Target, a DUF1801 domain-containing protein from Vibrio (possibly one domain of it): MMIETDSQIENLLSDFKMTNLELFQVITELRKTVKESLPTIEEAVKYGGLVFLKEGELLGGIFLRKAFVTMEFSFGNELQDPNNLLEGTGKFRRNIKFRNLDDIDTKLAKYYIEQVYT

Starting minibinder, 87 residues: MVIETKINDDIIVIAEKDSESDSYEVIIFVKKSALSEKELIEKIEKIGKELGVDFAVYDPDKEYYEVVHVEIEDPDKVIELVKKYLA

Here is the predicted structure of the unmutated complex.
Amino acid sequence: MMIETDSQIENLLSDFKMTNLELFQVITELRKTVKESLPTIEEAVKYGGLVFLKEGELLGGIFLRKAFVTMEFSFGNELQDPNNLLEGTGKFRRNIKFRNLDDIDTKLAKYYIEQVYT
Amino acid sequence: MVIETKINDDIIVIAEKDSESDSYEVIIFVKKSALSEKELIEKIEKIGKELGVDFAVYDPDKEYYEVVHVEIEDPDKVIELVKKYLA
Repeated sequence: MMIETDSQIENLLSDFKMTNLELFQVITELRKTVKESLPTIEEAVKYGGLVFLKEGELLGGIFLRKAFVTMEFSFGNELQDPNNLLEGTGKFRRNIKFRNLDDIDTKLAKYYIEQVYT
Repeated sequence: MVIETKINDDIIVIAEKDSESDSYEVIIFVKKSALSEKELIEKIEKIGKELGVDFAVYDPDKEYYEVVHVEIEDPDKVIELVKKYLA
């Protein structure tokens, strides 16, 4: 239910903020970038993180870790990666680790996020 | 550095050490023919609970699930638990 999903997201974000305020700020900036770049994307709480869906398909997510925030791309193998910033040894999934706010710009978060629908 | 461990014909665990920390990216590849997504999620949740982590389950193609966590301290413990619960 949409109201229950919004409440689950609020609870998740509150837990992230309590756990690590600095990395929480990274999460909120990444989330803002996702919603601005992919305005029809659906959000949900899954696997302890904020996941992004289109027509029921999991396209990625933002997850709090101890040392970083990881942004994951379900079909990361299809993204253009000219600077070799994508990580991951899976066939499809890739991720980028963000350790502070500066990483959002220096690791080109928007560049990768914008490609998710394409 | 990437370490690949074949658990059986259906299950492979890959661990790659992070260059900036003492943690590992761990991917568990599980053939879809071996178990349903529901069975996989139930077993992965047990493994995650013992490790104190939440694995993400990706369903990227027709042959394998990719079960991932990018901040694992002890990949040998993951292998032990995969053998216990999935194998």

The site on the target combined an aromatic patch around Y47, a basic stretch at R65 and K66, and a loop from E87 to R93, with K97 and R99 nearby. The binder met it with several strands and their connecting loops. All structures and binding effects here were computed, so none should be taken as a laboratory result. Each mutant was compared with the parent sequence, meaning the best design up to that point, and every mutation named is in the binder.

A56P replaced an alanine in strand 4 that rested against target Y47. The result was a large predicted loss. Proline still reached Y47 and added target F63, but it lacks a backbone NH and probably suited the strand poorly.

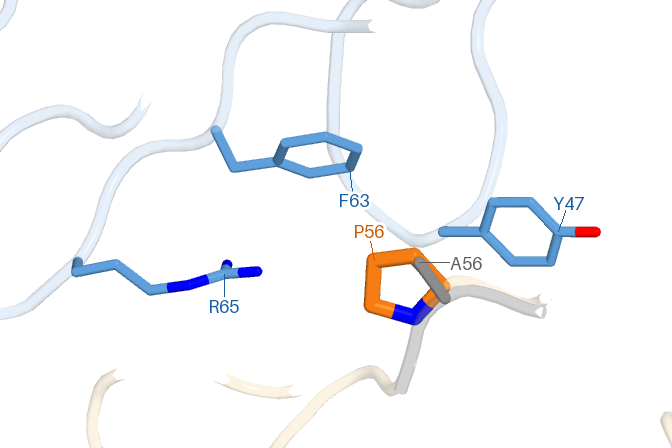
A56P beside target Y47, F63 and R65, with the old side chain gray, the new one orange and target residues blue. Here and below, any dashes link polar atoms that lie close in one sampled model; the discussion ignores those that don't recur across predictions.

F55K and D61T changed two loop residues: F55 grazed target Y47, and D61 lay against target F92. Predicted affinity was far lower. The model could not place this binder reliably, so neither mutation could be singled out.

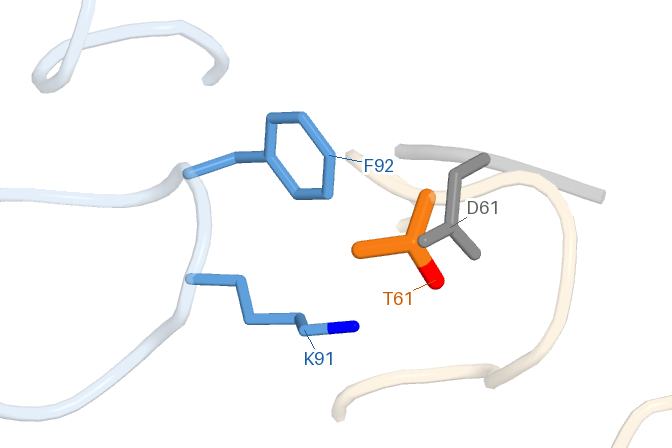
D61T, laid onto the parent's pose, near target K91 and F92.

I27Q altered a strand 3 contact with target T89, while V70W altered a strand 5 contact with target F68 and T70. Together they were expected to hurt badly, and no dependable binding mode emerged. Tryptophan may have been too bulky, though the glutamine could also have contributed.

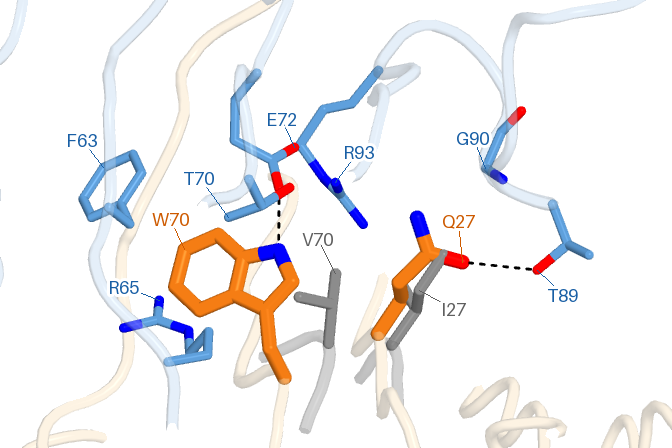
V70W and I27Q among target F63, R65, T70, E72, T89, G90 and R93.

V57P removed a strand 4 valine that touched target Y47 and hydrogen-bonded to it through the backbone. Predicted affinity fell. Proline kept the packing but lost the hydrogen bond, the likely cost of having no amide hydrogen to donate.

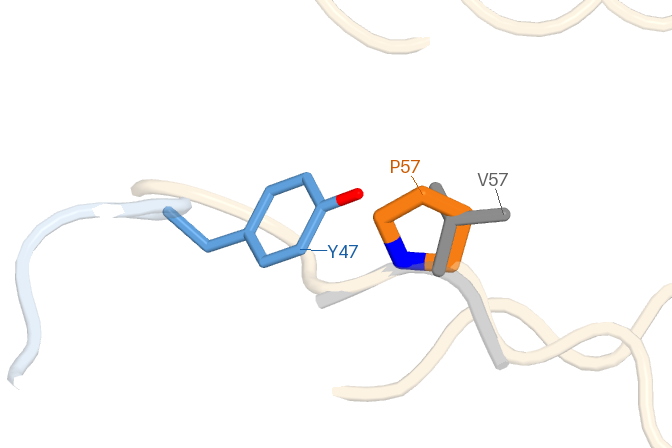
V57P next to target Y47.

E71D shortened a strand 5 glutamate that contacted target R65, K66 and F68 and hydrogen-bonded to the backbone of K66 and A67. This was a predicted gain, and the mutant became the parent sequence. Aspartate retained the packing on R65 and F68 and the bond to K66. Its shorter side chain may have held the charge more rigidly beside this basic stretch, but the contacts alone did not explain the gain.

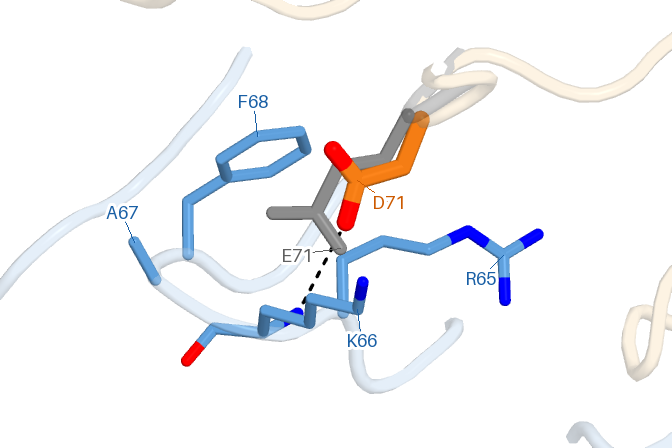
E71D with target R65, K66, A67 and F68.

E25D and I27T both lay in strand 3. E25 had touched target G88, hydrogen-bonded to T89 and formed a salt bridge with R93, while I27 leaned on T89. The pair was expected to help and was carried forward. D25 paired with target K97 instead, despite approaching the like-charged E87, and T27 only brushed T89 and R93. Binder I14 came against T89, and binder E66 gained a bond to the R93 backbone. The smaller side chains perhaps let the target loop settle closer.

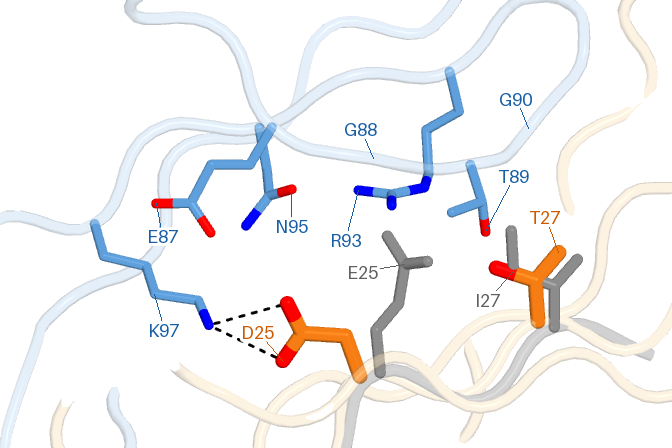
E25D and I27T facing target E87, G88, T89, G90, R93, N95 and K97.

D18Q and E20W took two acids out of a loop. D18 had salt bridges to target K97 and R99, close to E87, and E20 had one to R99. The predicted loss was large. Q18 hydrogen-bonded to K97 and W20 lay on F68 and K97, but the salt bridges were gone, as were binder hydrogen bonds to target E72 and R65. Neutral contacts were apparently a poor substitute for charge pairing here.

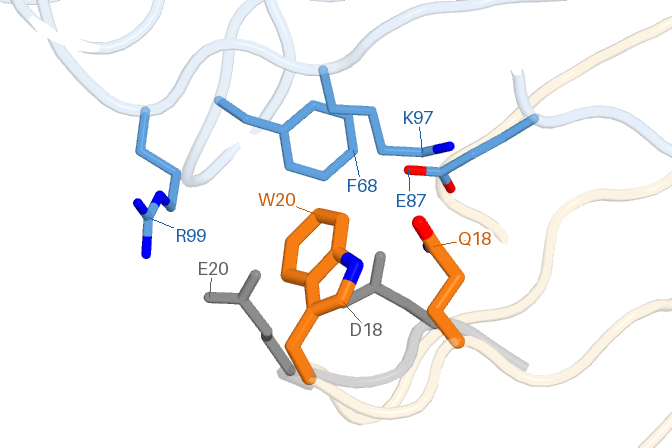
E20W and D18Q near target F68, E87, K97 and R99.

E66Y and V70Q both changed strand 5. Binder E66 had touched target G90 and bonded to the backbone from K91 to R93, while V70 sat on target F68 and T70 with a backbone bond to R65. Predicted affinity was lower. Of those loop bonds, Y66 kept only the one to K91. Q70 found hydrogen bonds to target R65 and E72, but binder H69 lost its bond to R65 and D61 its salt bridge to target K91. The new polar contacts probably did not repay those displaced.

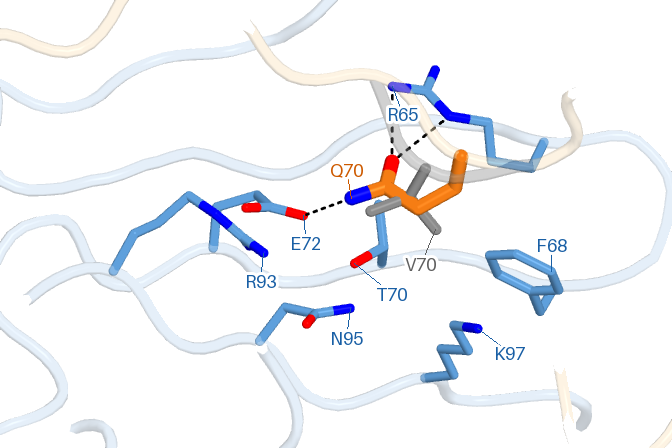
V70Q surrounded by target R65, F68, T70, E72, R93, N95 and K97.

F29Y added a hydroxyl to a strand 3 ring that lay over target G90. Predicted affinity was essentially unchanged, so the parent sequence stayed. Tyrosine bonded to the backbone of target K91, but binder Y58 lost its bond to target E72 and some packing on the loop disappeared, which may have evened things out.

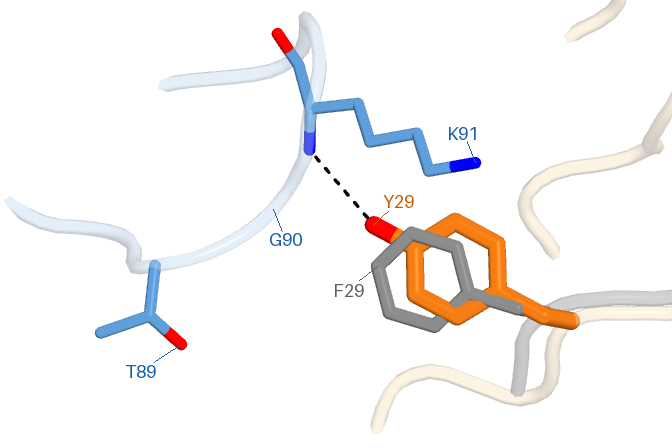
F29Y beside target T89, G90 and K91.

I14L changed a strand 2 contact with target T89, and E73D shortened a loop acid paired with target K66. They were expected to make little difference and were not kept. Both contacts survived, as was plausible for such conservative swaps, and an added salt bridge from binder D71 to K66 brought no evident benefit.

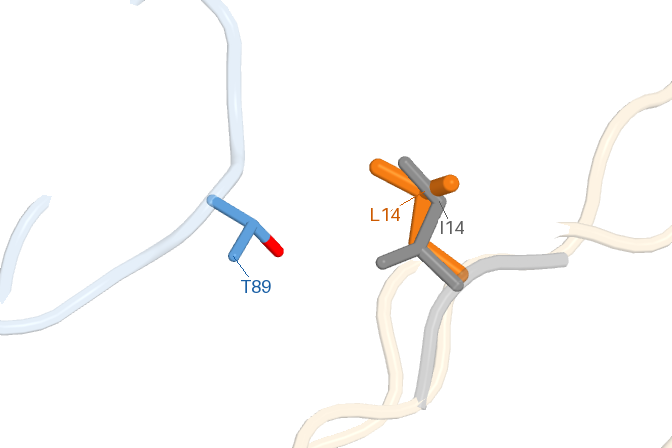
I14L next to target T89.

S21E replaced a loop serine that had no consistent contact with the target. Predicted affinity rose, making this the new parent sequence. Glutamate reached target F68 and formed a salt bridge with R99. It likely helped by extending the acidic loop's reach at a position that had offered the target little.

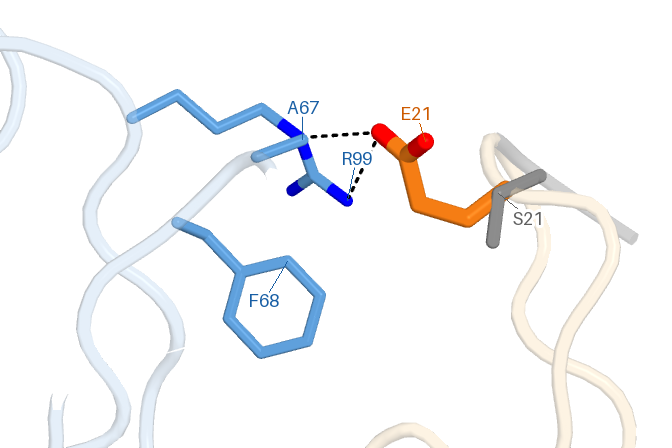
S21E with target A67, F68 and R99.

F55L returned to the loop phenylalanine that skimmed target Y47. The prediction was about level, and F55 was retained. Leucine was just as peripheral, although binder P60 picked up target F75. The aromatic ring at 55 therefore seemed dispensable for binding.

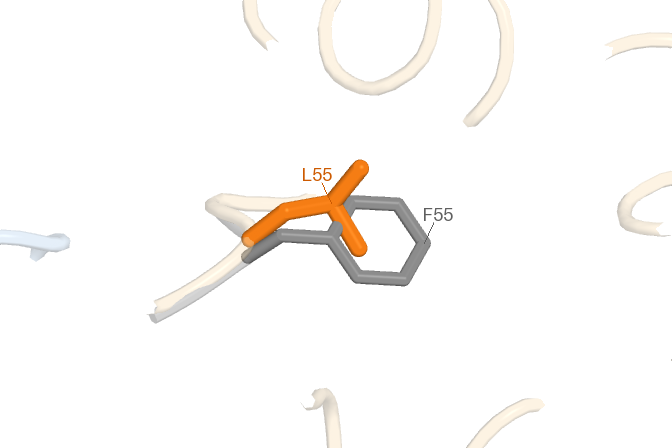
F55L, with no target residue close enough to be drawn.

E16H replaced a strand 2 contact with target T89, and D71Y replaced the aspartate beside target R65, K66 and F68. The combination was expected to hurt severely, and its placement on the target became uncertain. Removing two acids opposite a basic surface was a plausible cause, but their effects could not be separated.

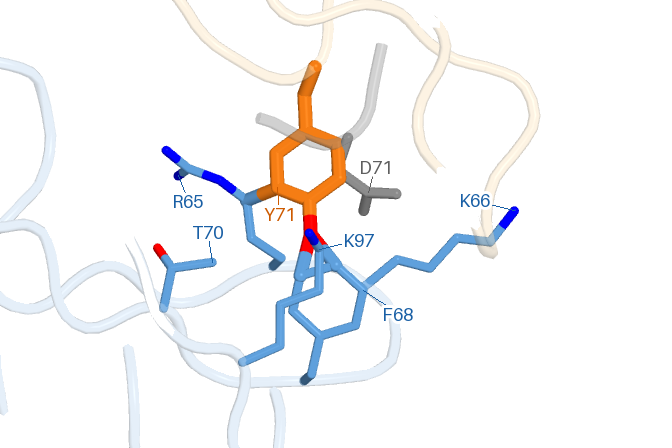
D71Y near target R65, K66, F68, T70 and K97.

A56I enlarged the strand 4 alanine against target Y47, and P60N replaced a loop proline against target F92. This gave a predicted gain, and both entered the parent sequence. I56 spanned target Y47, F63 and E72, while N60 bonded to the S74 backbone and touched F75 and F92. Binder E66 gave up its bonds to the F92 and R93 backbone. The gain could have come from a strand-friendly branched residue filling space, from the asparagine's hydrogen bond, or from both.

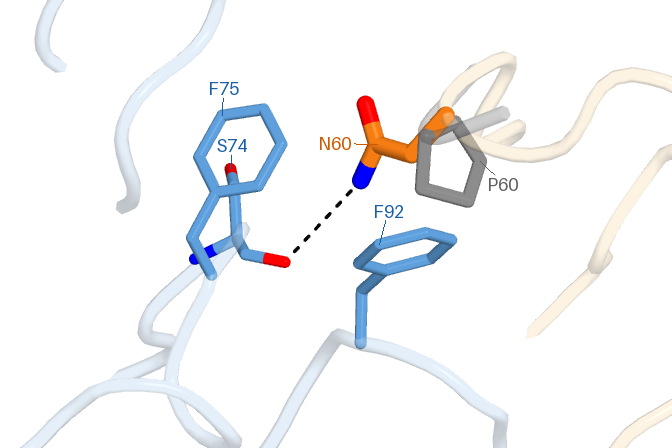
P60N with target S74, F75 and F92.

N60E changed that asparagine at target S74, F75 and F92, while D71I changed the aspartate at target R65, K66 and F68. Predicted affinity dropped sharply, and the model found no trustworthy arrangement. A charge beside the aromatic rings or the missing acid at 71 could have been responsible.

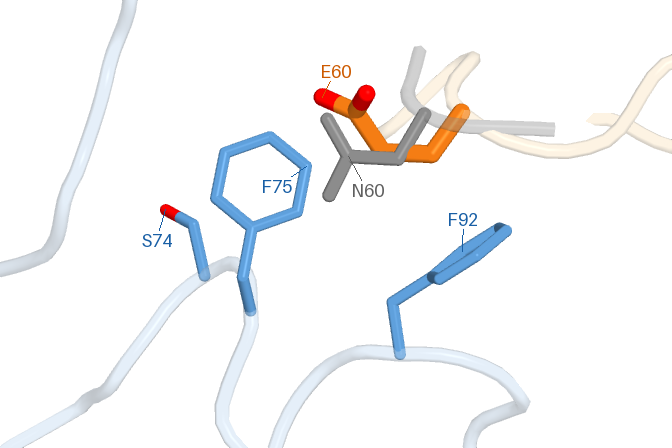
N60E near target S74, F75 and F92.

F29H altered the ring over target G90, and I56Y the isoleucine against target Y47, F63 and E72. The outcome was a predicted loss. H29 made no lasting contact, and Y56 kept Y47 and F63 but not E72. Binder Y58 also came away from target L58, and T27 lost a hydrogen bond to target T89. Tyrosine may have crowded its neighbors, or histidine may have been too polar to cover G90.

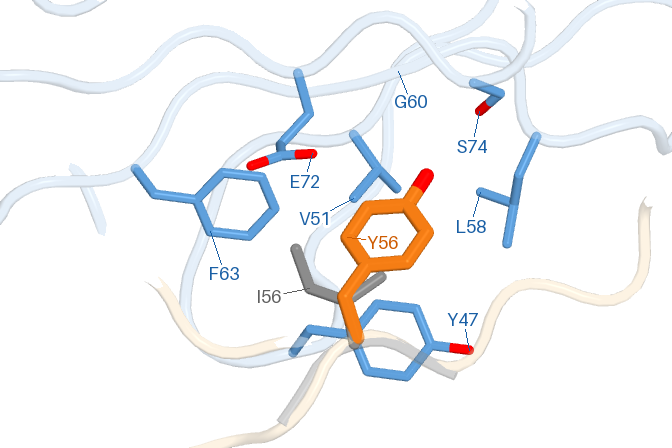
I56Y among target Y47, V51, L58, G60, F63, E72 and S74.

V70A trimmed the valine that sat on target F68 and T70 and made a backbone bond to R65. Predicted affinity hardly moved, so valine stayed. Alanine made only glancing contacts, while binder D25 shifted from target K97 to hydrogen bonds with T89. That shift may have compensated, or the valine's packing may have mattered little.

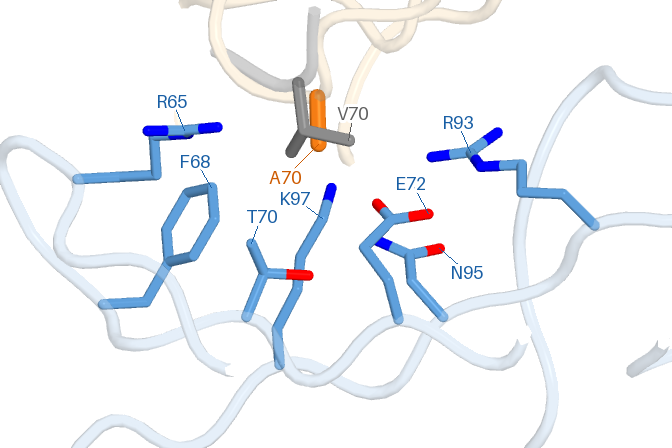
V70A with target R65, F68, T70, E72, R93, N95 and K97.

The best design overall carried S21E, E25D, I27T, A56I, P60N and E71D. Its predicted affinity was far higher than that of the start, and its interface was modelled with confidence.

Final sequence: MVIETKINDDIIVIAEKDSEEDSYDVTIFVKKSALSEKELIEKIEKIGKELGVDFIVYDNDKEYYEVVHVDIEDPDKVIELVKKYLA

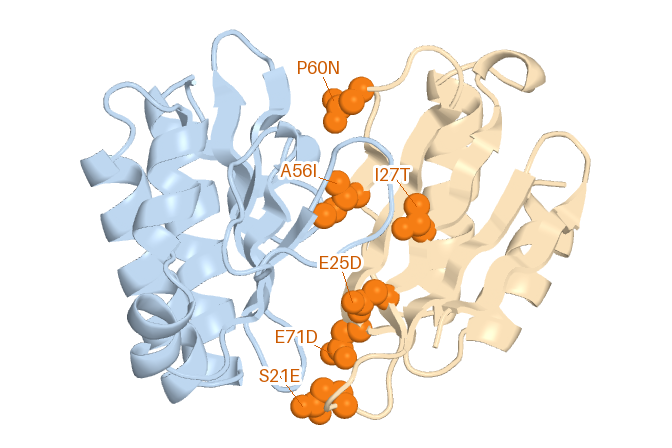
The final complex, with the target pale blue, the binder pale orange and the side chains that differ from the start as orange spheres.

The predictions favored a binder that meets this target's basic residues with acids. That meant binder D18, E20, E21 and D25 facing target K97 and R99, and D71 and an acid at 73 beside target R65 and K66. E21 and D71 had the cleanest support, since each was introduced alone.

At target Y47 and F63, they favored a medium-sized branched hydrophobe at binder 56 and an intact backbone hydrogen bond at 57, with Y58 alongside reaching target E72. Neutral, polar N60 suited target S74, F75 and F92, though it was only tested together with I56. Along the target's T89 to K91 stretch, the preferred set was an aliphatic residue at binder 14, threonine at 27, phenylalanine or tyrosine at 29, and glutamate at 66. Binder 70 accepted valine or alanine, and 55 accepted phenylalanine or leucine.

The clearest thing to avoid was proline at binder 56 or 57. The predictions also argued against neutralizing the acids at 18 and 20, putting a hydrophobe at 71, or using large side chains at 56 and 70, although each of those warnings came from paired mutations.